# Mutating a minibinder against a tetratricopeptide repeat protein

The target is a tetratricopeptide repeat protein from sulfur-oxidizing symbionts, possibly just one domain of it. The binding site is a helical surface where aromatic and aliphatic side chains lie among polar ones.

Target sequence: MLKKMTLDELKAELNAINSSDNHTRKIEICTQILELIPEEAKDDKFKAFNDRGSTYANLGEYQKAINDYYQSIQ

Starting binder, 91 residues: SIKKFVEKYLERFRKEFEKAKDEEERNRVAADYENAVFSFAIAAVLSGDKSLAEIAREFLDLIEKYASKKYRENSKFYKLAKEAVEELLSR

Predicted starting complex, target first:
Amino acid sequence: MLKKMTLDELKAELNAINSSDNHTRKIEICTQILELIPEEAKDDKFKAFNDRGSTYANLGEYQKAINDYYQSIQ
Amino acid sequence: SIKKFVEKYLERFRKEFEKAKDEEERNRVAADYENAVFSFAIAAVLSGDKSLAEIAREFLDLIEKYASKKYRENSKFYKLAKEAVEELLSR
């Protein structure tokens, strides 16, 4: 059985690895955060999409980055 | 449209710069957004879209206004985005 992380645990890990080059883990965390937050949590939504978008940009995946930046302000 | 969302994103960026109270905070705001600025600049260049490039230039102008010279000289994305946007707009 896979261990499920709470929203608070995911946010804490994202902050801890913020400066790292672990792009795969950053994307995983942001994606899980987006699955857990309610649609009306606009600040959490902005941060998670913006962080995932910036990670895609660091990987050179600019279309994915732009799609996430678009979602961040919806 | 892509331009409408990018302009809305720009307004958020501008407000964060205006709230920053010292050089460290201003450089952090610039760093938080530079990947988005670069992504928009690349999209403008690949599409040949001068109006999108003009919006991207507004982002770059804000970085120039608020971020330190040392930040701007050491940022790979700022330099590349500025060069690409200025080249497209000069055509």

The binder meets this site with helices 1 and 2. Every structure here is computed, and every gain, loss or tie in binding is an estimate rather than a measurement. Each variant mutates the template, the best binder so far, and is compared with it.

## Y9->M and F38->Y

How do Y9->M and F38->Y change binding to the target?

Prediction: They erode it sharply.

In the template, Y9 on helix 1 hydrogen-bonds to target N50 and rests against Y69 and I73, while F38 on helix 2 meets target Y62. Methionine cannot reproduce tyrosine's hydroxyl bond, but the variant cannot be placed reliably, so the cause stays open.

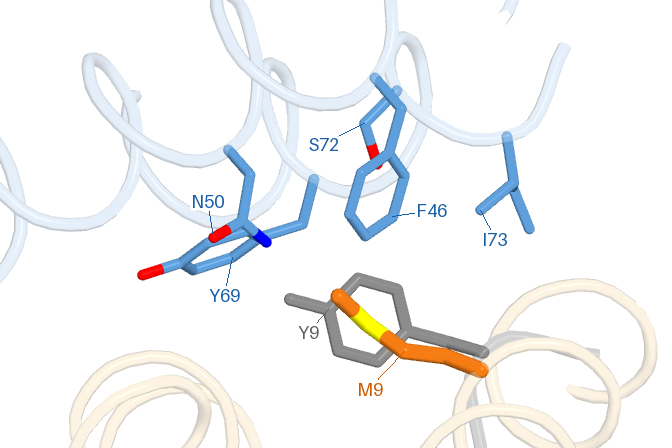
Y9->M near target N50, Y69 and I73, with the old side chain gray, the new one orange and target residues blue. Each close-up shows one of several predicted models, with close polar atoms joined by dashes; the text follows the consensus of the predictions, so the two can differ.

## Y33->H and F40->M

How would binding shift if the binder took on Y33->H and F40->M?

Prediction: It would likely weaken a great deal.

On helix 2, Y33 lies against target F46, and F40 against target I66 and Y69. Replacing both large rings may cost hydrophobic contact, though no dependable complex emerges to show it.

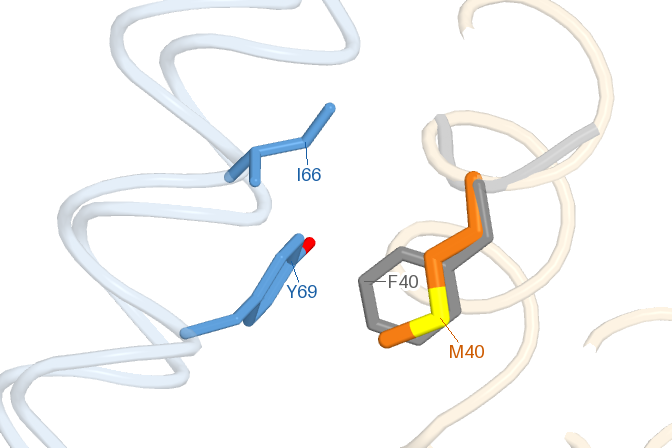
F40->M beside target I66 and Y69.

## S39->T and L60->V

Are S39->T and L60->V a good idea or a bad idea for binding?

Prediction: A good idea; computed affinity rises.

S39 on helix 2 touches only target I66, whereas T39 also reaches Y62 and Y69, although binder F40 loses I66. Threonine keeps the hydroxyl and adds a methyl group, which plausibly fills space between these residues. Position 60 on helix 3 has no lasting target contact, but its share is untested. Both mutations enter the template.

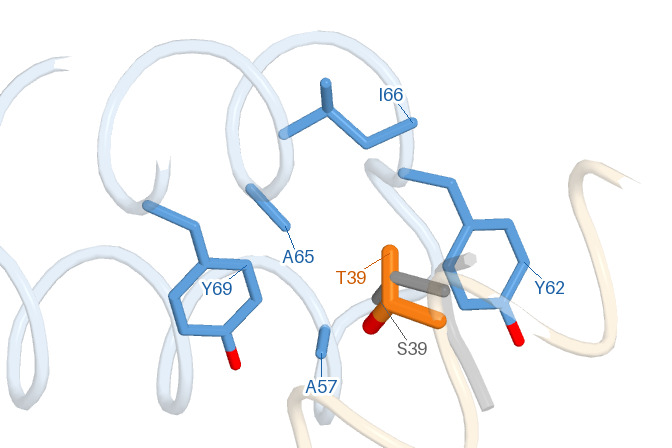
S39->T among target Y62, I66 and Y69.

## A36->T and F40->L

Consider A36->T and F40->L. Do they raise, lower or preserve binding?

Prediction: They lower it greatly.

Both helix 2 residues contact target Y69, and A36 also hydrogen-bonds to it through the backbone. A branched threonine might crowd that close approach, and leucine lacks phenylalanine's flat face. With no trustworthy model of the complex, both ideas remain guesses.

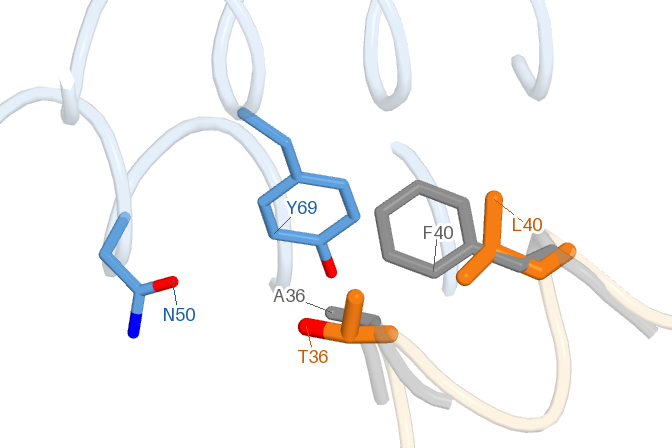
A36->T and F40->L near target N50 and Y69.

## D32->N, Y33->A and F77->H

Do D32->N, Y33->A and F77->H improve, impair or maintain binding?

Prediction: They likely impair it.

On helix 2, N32 keeps the backbone hydrogen bond to target N50, but A33 no longer reaches target F46. On helix 5, H77 only grazes target N58, which F77 leans against. Binder F13 picks up F46, apparently too little to compensate.

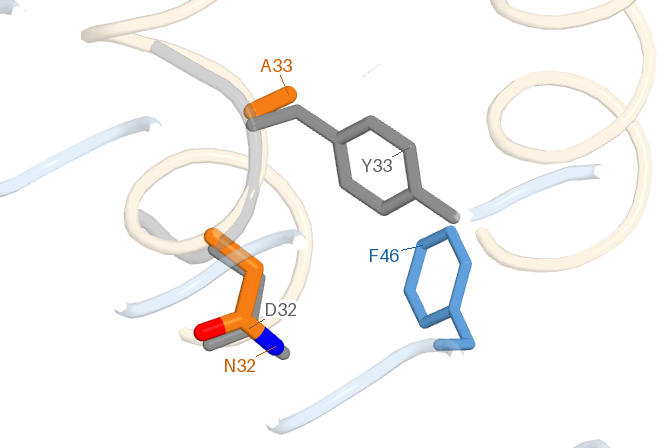
D32->N and Y33->A beside target F46.

## F5->K and Y9->M

Does the variant with F5->K and Y9->M represent an improvement in binding?

Prediction: No, a large regression.

F5 on helix 1 spans target I66, Y69, Y70 and I73, while K5 keeps only Y70. M9 covers Y69, Y70 and I73 but gives up target F46 and the N50 hydrogen bond. The binder shifts, and its R12 loses F46 and a salt bridge to target D43. The new contacts seem not to repay these losses.

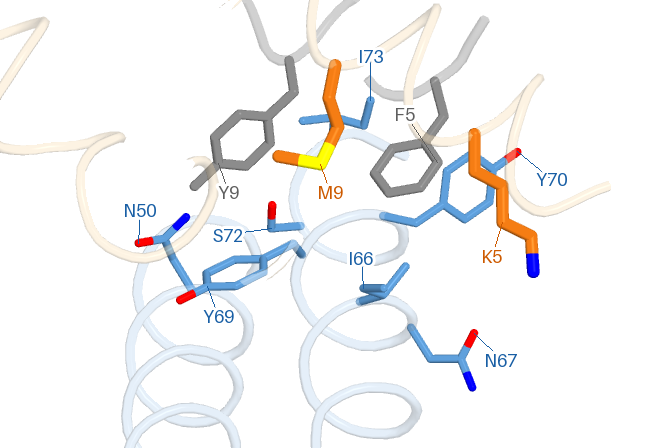
Y9->M and F5->K near target N50, I66, Y69, Y70 and I73.

## R12->M and A36->F

What do R12->M and A36->F do to binding?

Prediction: They erode it severely.

Methionine cannot form the salt bridge from R12, on helix 1, to target D43. Phenylalanine adds a large ring where A36 sits close to target Y69. Either could be responsible, as the variant's placement is uncertain.

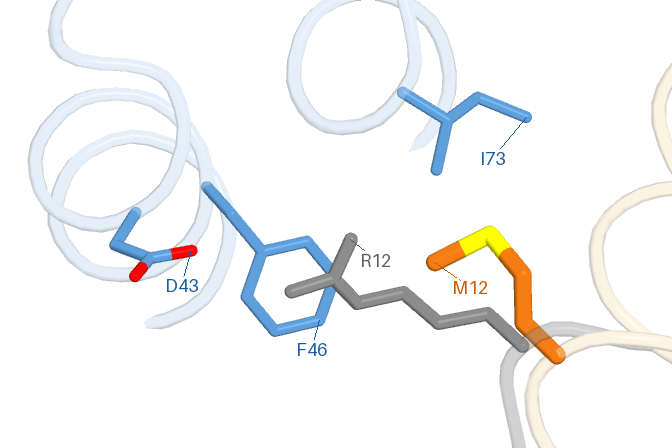
R12->M near target D43, F46 and I73.

## F5->K, Y9->M and I42->E

How would binding shift with F5->K, Y9->M and I42->E?

Prediction: It would probably strengthen.

On helix 2, E42 keeps isoleucine's contact with target Y62 and adds a hydrogen bond to it. The binder shifts, again losing the D43 salt bridge, but K5 now hydrogen-bonds to target N67 and M9 covers Y69, Y70 and I73. Binder I2, V6 and K8 gain target Q63, I66 and Y70, respectively.

Only I42->E separates this variant from the unfavorable F5->K and Y9->M pair, so glutamate makes the difference in this background, perhaps by anchoring the shifted arrangement. All three mutations join the template.

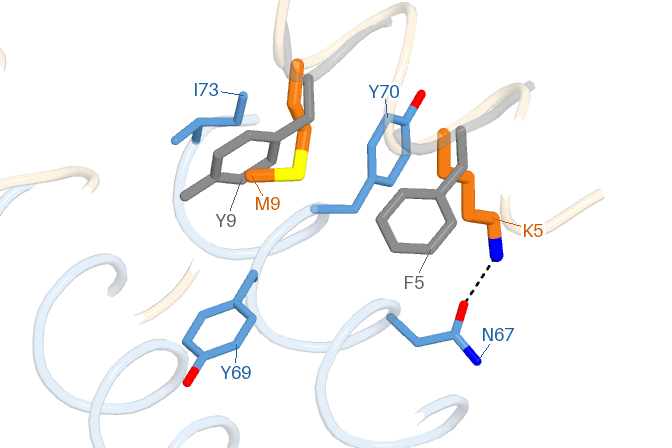
Y9->M and F5->K near target N67, Y69, Y70 and I73, with the old binder overlaid on the new pose.

## I2->L, K5->F and E42->V

Are I2->L, K5->F and E42->V good or bad for binding?

Prediction: Bad; computed binding drops steeply.

F5 regains its broad hydrophobic contact, but the hydrogen bonds to target N67 and Y62 disappear. At the start of helix 1, L2 loses target Q63 and only brushes I66. The binder moves, and its V6, K8 and M9 lose contacts too. Added hydrophobicity seems a poor substitute for polar groups that set the orientation.

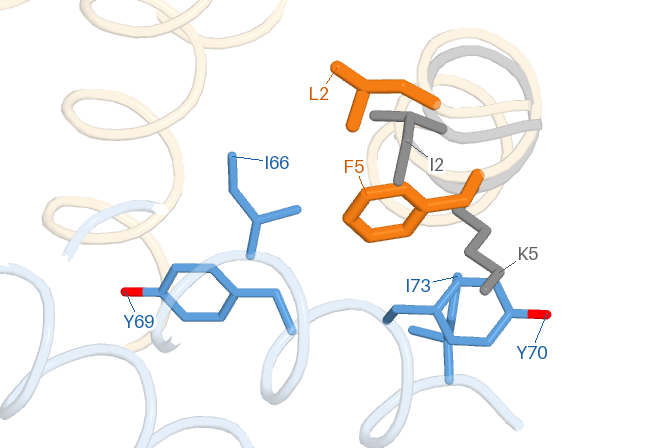
K5->F and I2->L near target I66, Y69, Y70 and I73, with the old binder overlaid on the new pose.

## M9->K and E42->Q

Consider M9->K and E42->Q. Do they raise, lower or preserve binding?

Prediction: They lower it substantially.

Lysine brings a charge to the position facing target Y69, Y70 and I73, where burial could be costly. Glutamine may accept a hydrogen bond from target Y62 less well than glutamate. No reliable binding mode is found to check either explanation.

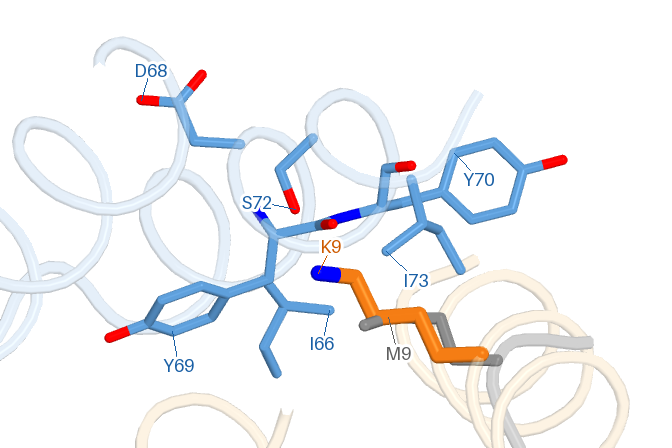
M9->K near target Y69, Y70 and I73, with the variant superimposed on the earlier design's pose.

## A36->L and T39->L

Would A36->L and T39->L improve, impair or maintain binding?

Prediction: They likely impair it badly.

L36 adds target I73 to its Y69 contact. However, T39 in this template touches target A57, Y62 and Y69 and hydrogen-bonds to Y69, while L39 keeps only a nonpolar contact with Y69. The extra bulk and missing hydroxyl probably spoil a close fit.

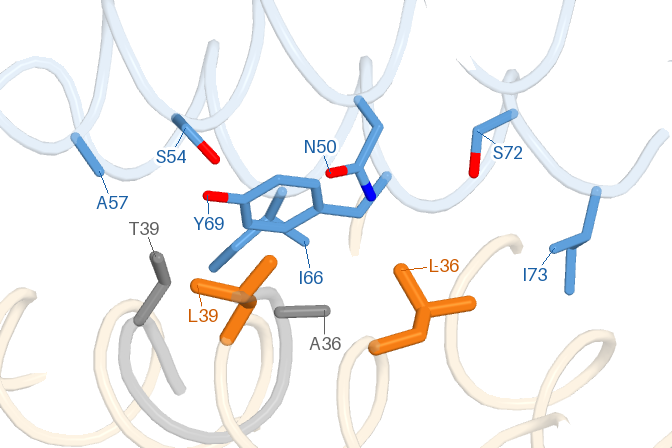
T39->L and A36->L near target A57, I66, Y69 and I73.

## N35->Y and A43->R

Does the variant with N35->Y and A43->R improve binding?

Prediction: No, it is a major regression.

On helix 2, N35 hydrogen-bonds to target N50 and touches Y69. Y35 instead meets target S54 and hydrogen-bonds to N58. R43 keeps alanine's contact with target Y62, but binder T39 loses its bond to Y69. The larger side chains may disrupt a compact polar network.

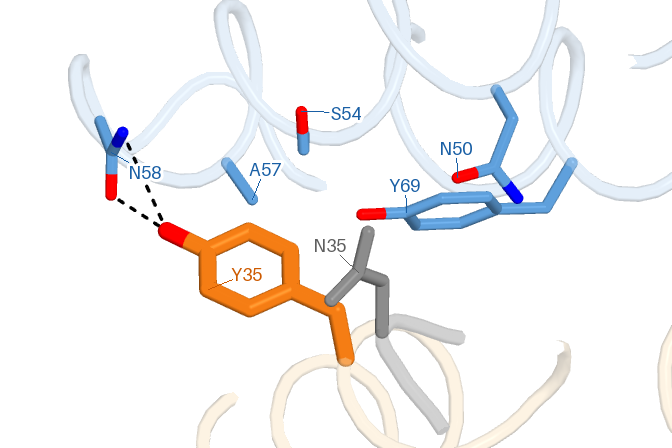
N35->Y among target N50, S54, N58 and Y69.

## K8->E and A56->V

How do K8->E and A56->V change binding?

Prediction: They boost it.

On helix 1, E8 retains lysine's contact with target Y70 and adds a hydrogen bond, as suits a carboxylate beside a tyrosine hydroxyl. This is the likelier cause, although position 56, on helix 3 and without steady target contact, could act indirectly. The template takes both mutations.

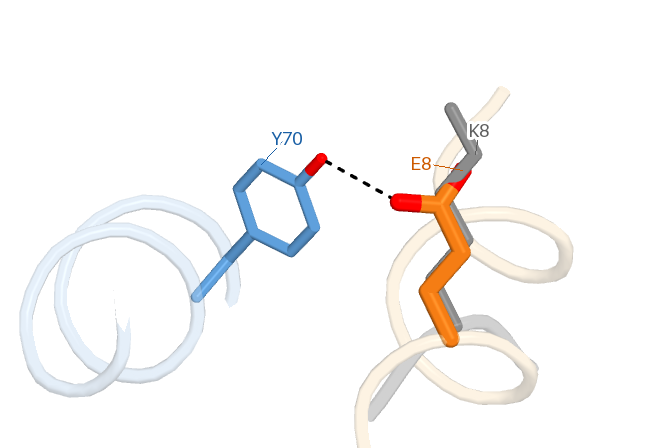
K8->E beside target Y70.

## V6->M and M9->L

How would binding shift with V6->M and M9->L?

Prediction: It would likely weaken.

On helix 1, M6 loses valine's faint contact with target I66, while L9 touches the same target residues as M9. Binder F40 gains target Y69, but binder N35 loses its hydrogen bond to N50. Branched leucine may seat differently from flexible methionine, though the contacts do not settle this.

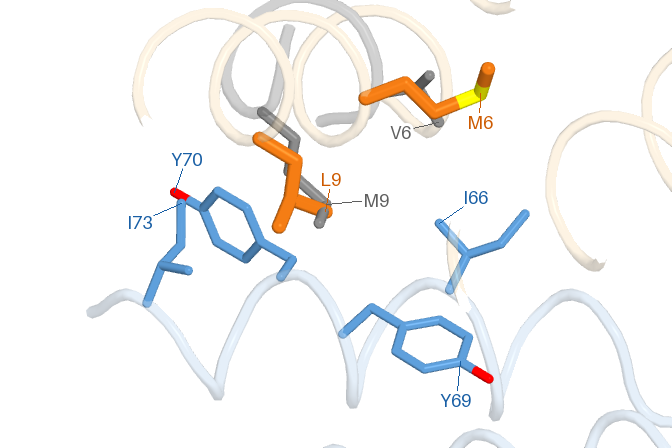
M9->L and V6->M near target I66, Y69, Y70 and I73.

## I2->Y, D32->N and L46->H

Are I2->Y, D32->N and L46->H a good or a bad idea for binding?

Prediction: Neither, really. Computed binding holds about steady.

Y2 still meets target Q63 and I66, N32 still meets target F46, and binder H46 on helix 2 still meets target Y62. Binder T39 loses Y62. These positions appear tolerant, unless their effects cancel. The template stays unchanged.

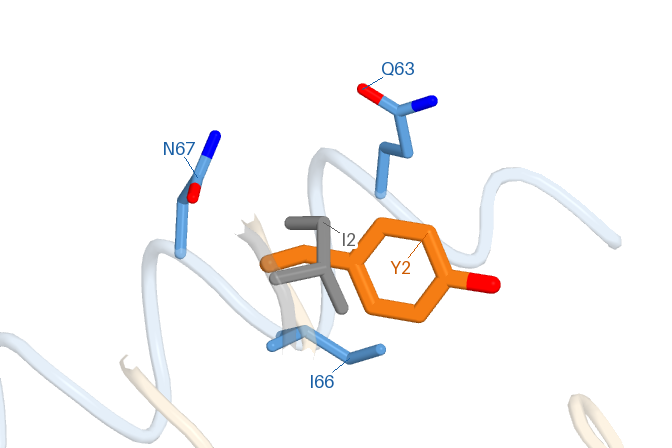
I2->Y beside target Q63, I66 and N67.

## I2->R, A36->D and E42->D

Consider I2->R, A36->D and E42->D. Do they raise, lower or preserve binding?

Prediction: They lower it drastically.

Arginine puts a charge by target Q63 and I66, and D36 puts another against target Y69. D42 has a shorter reach toward target Y62 than glutamate. Any of these could hurt, and the complex is too uncertain to say which.

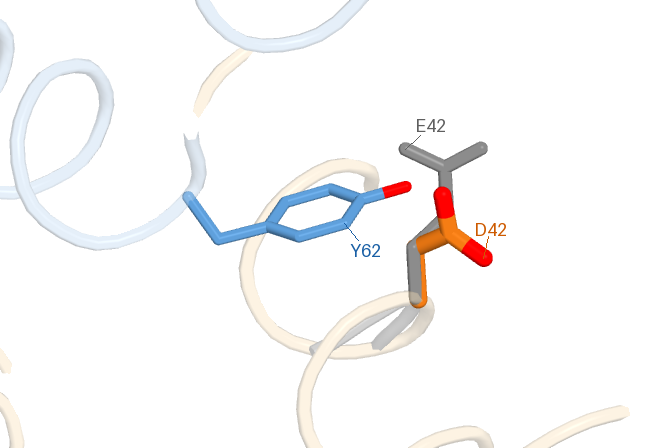
E42->D beside target Y62, with the variant superimposed on the earlier design's pose.

## The final design and what the target favors

The best design carries F5->K, K8->E, Y9->M, S39->T, I42->E, A56->V and L60->V. It is predicted to bind far better than the start, with a confidently modelled interface.

Final sequence: SIKKKVEEMLERFRKEFEKAKDEEERNRVAADYENAVFTFAEAAVLSGDKSLAEIVREFVDLIEKYASKKYRENSKFYKLAKEAVEELLSR

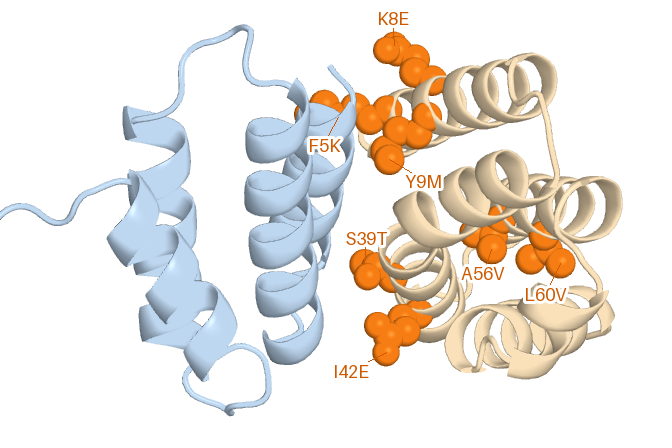
The whole final complex, with the target pale blue, the binder pale orange and side chains that differ from the start as orange spheres.

The predictions favor nonpolar contact around the target's tyrosines, supported by well-placed polar groups. On binder helix 1, they favor flexible, hydrophobic M9 against target Y69, Y70 and I73, with K5 hydrogen-bonding to N67 and E8 to Y70. On helix 2, they favor compact N35, A36 and T39 around target Y69, with N35 bonding to N50 and T39 to Y69, and aromatic Y33 and F40 against target I73 and I66.

Glutamate at binder position 42, facing target Y62, has the clearest support: K5 and M9 are favored only alongside it, although its hydrogen bond does not persist in the final model. Binder positions 2, 32 and 46 appear to allow some variety.

The predictions discourage enlarging A36, placing bulky residues at 35 or 39, putting a charge at 9 and replacing E42. Each warning comes from mutations made in combination, so it is a lead to test rather than a rule.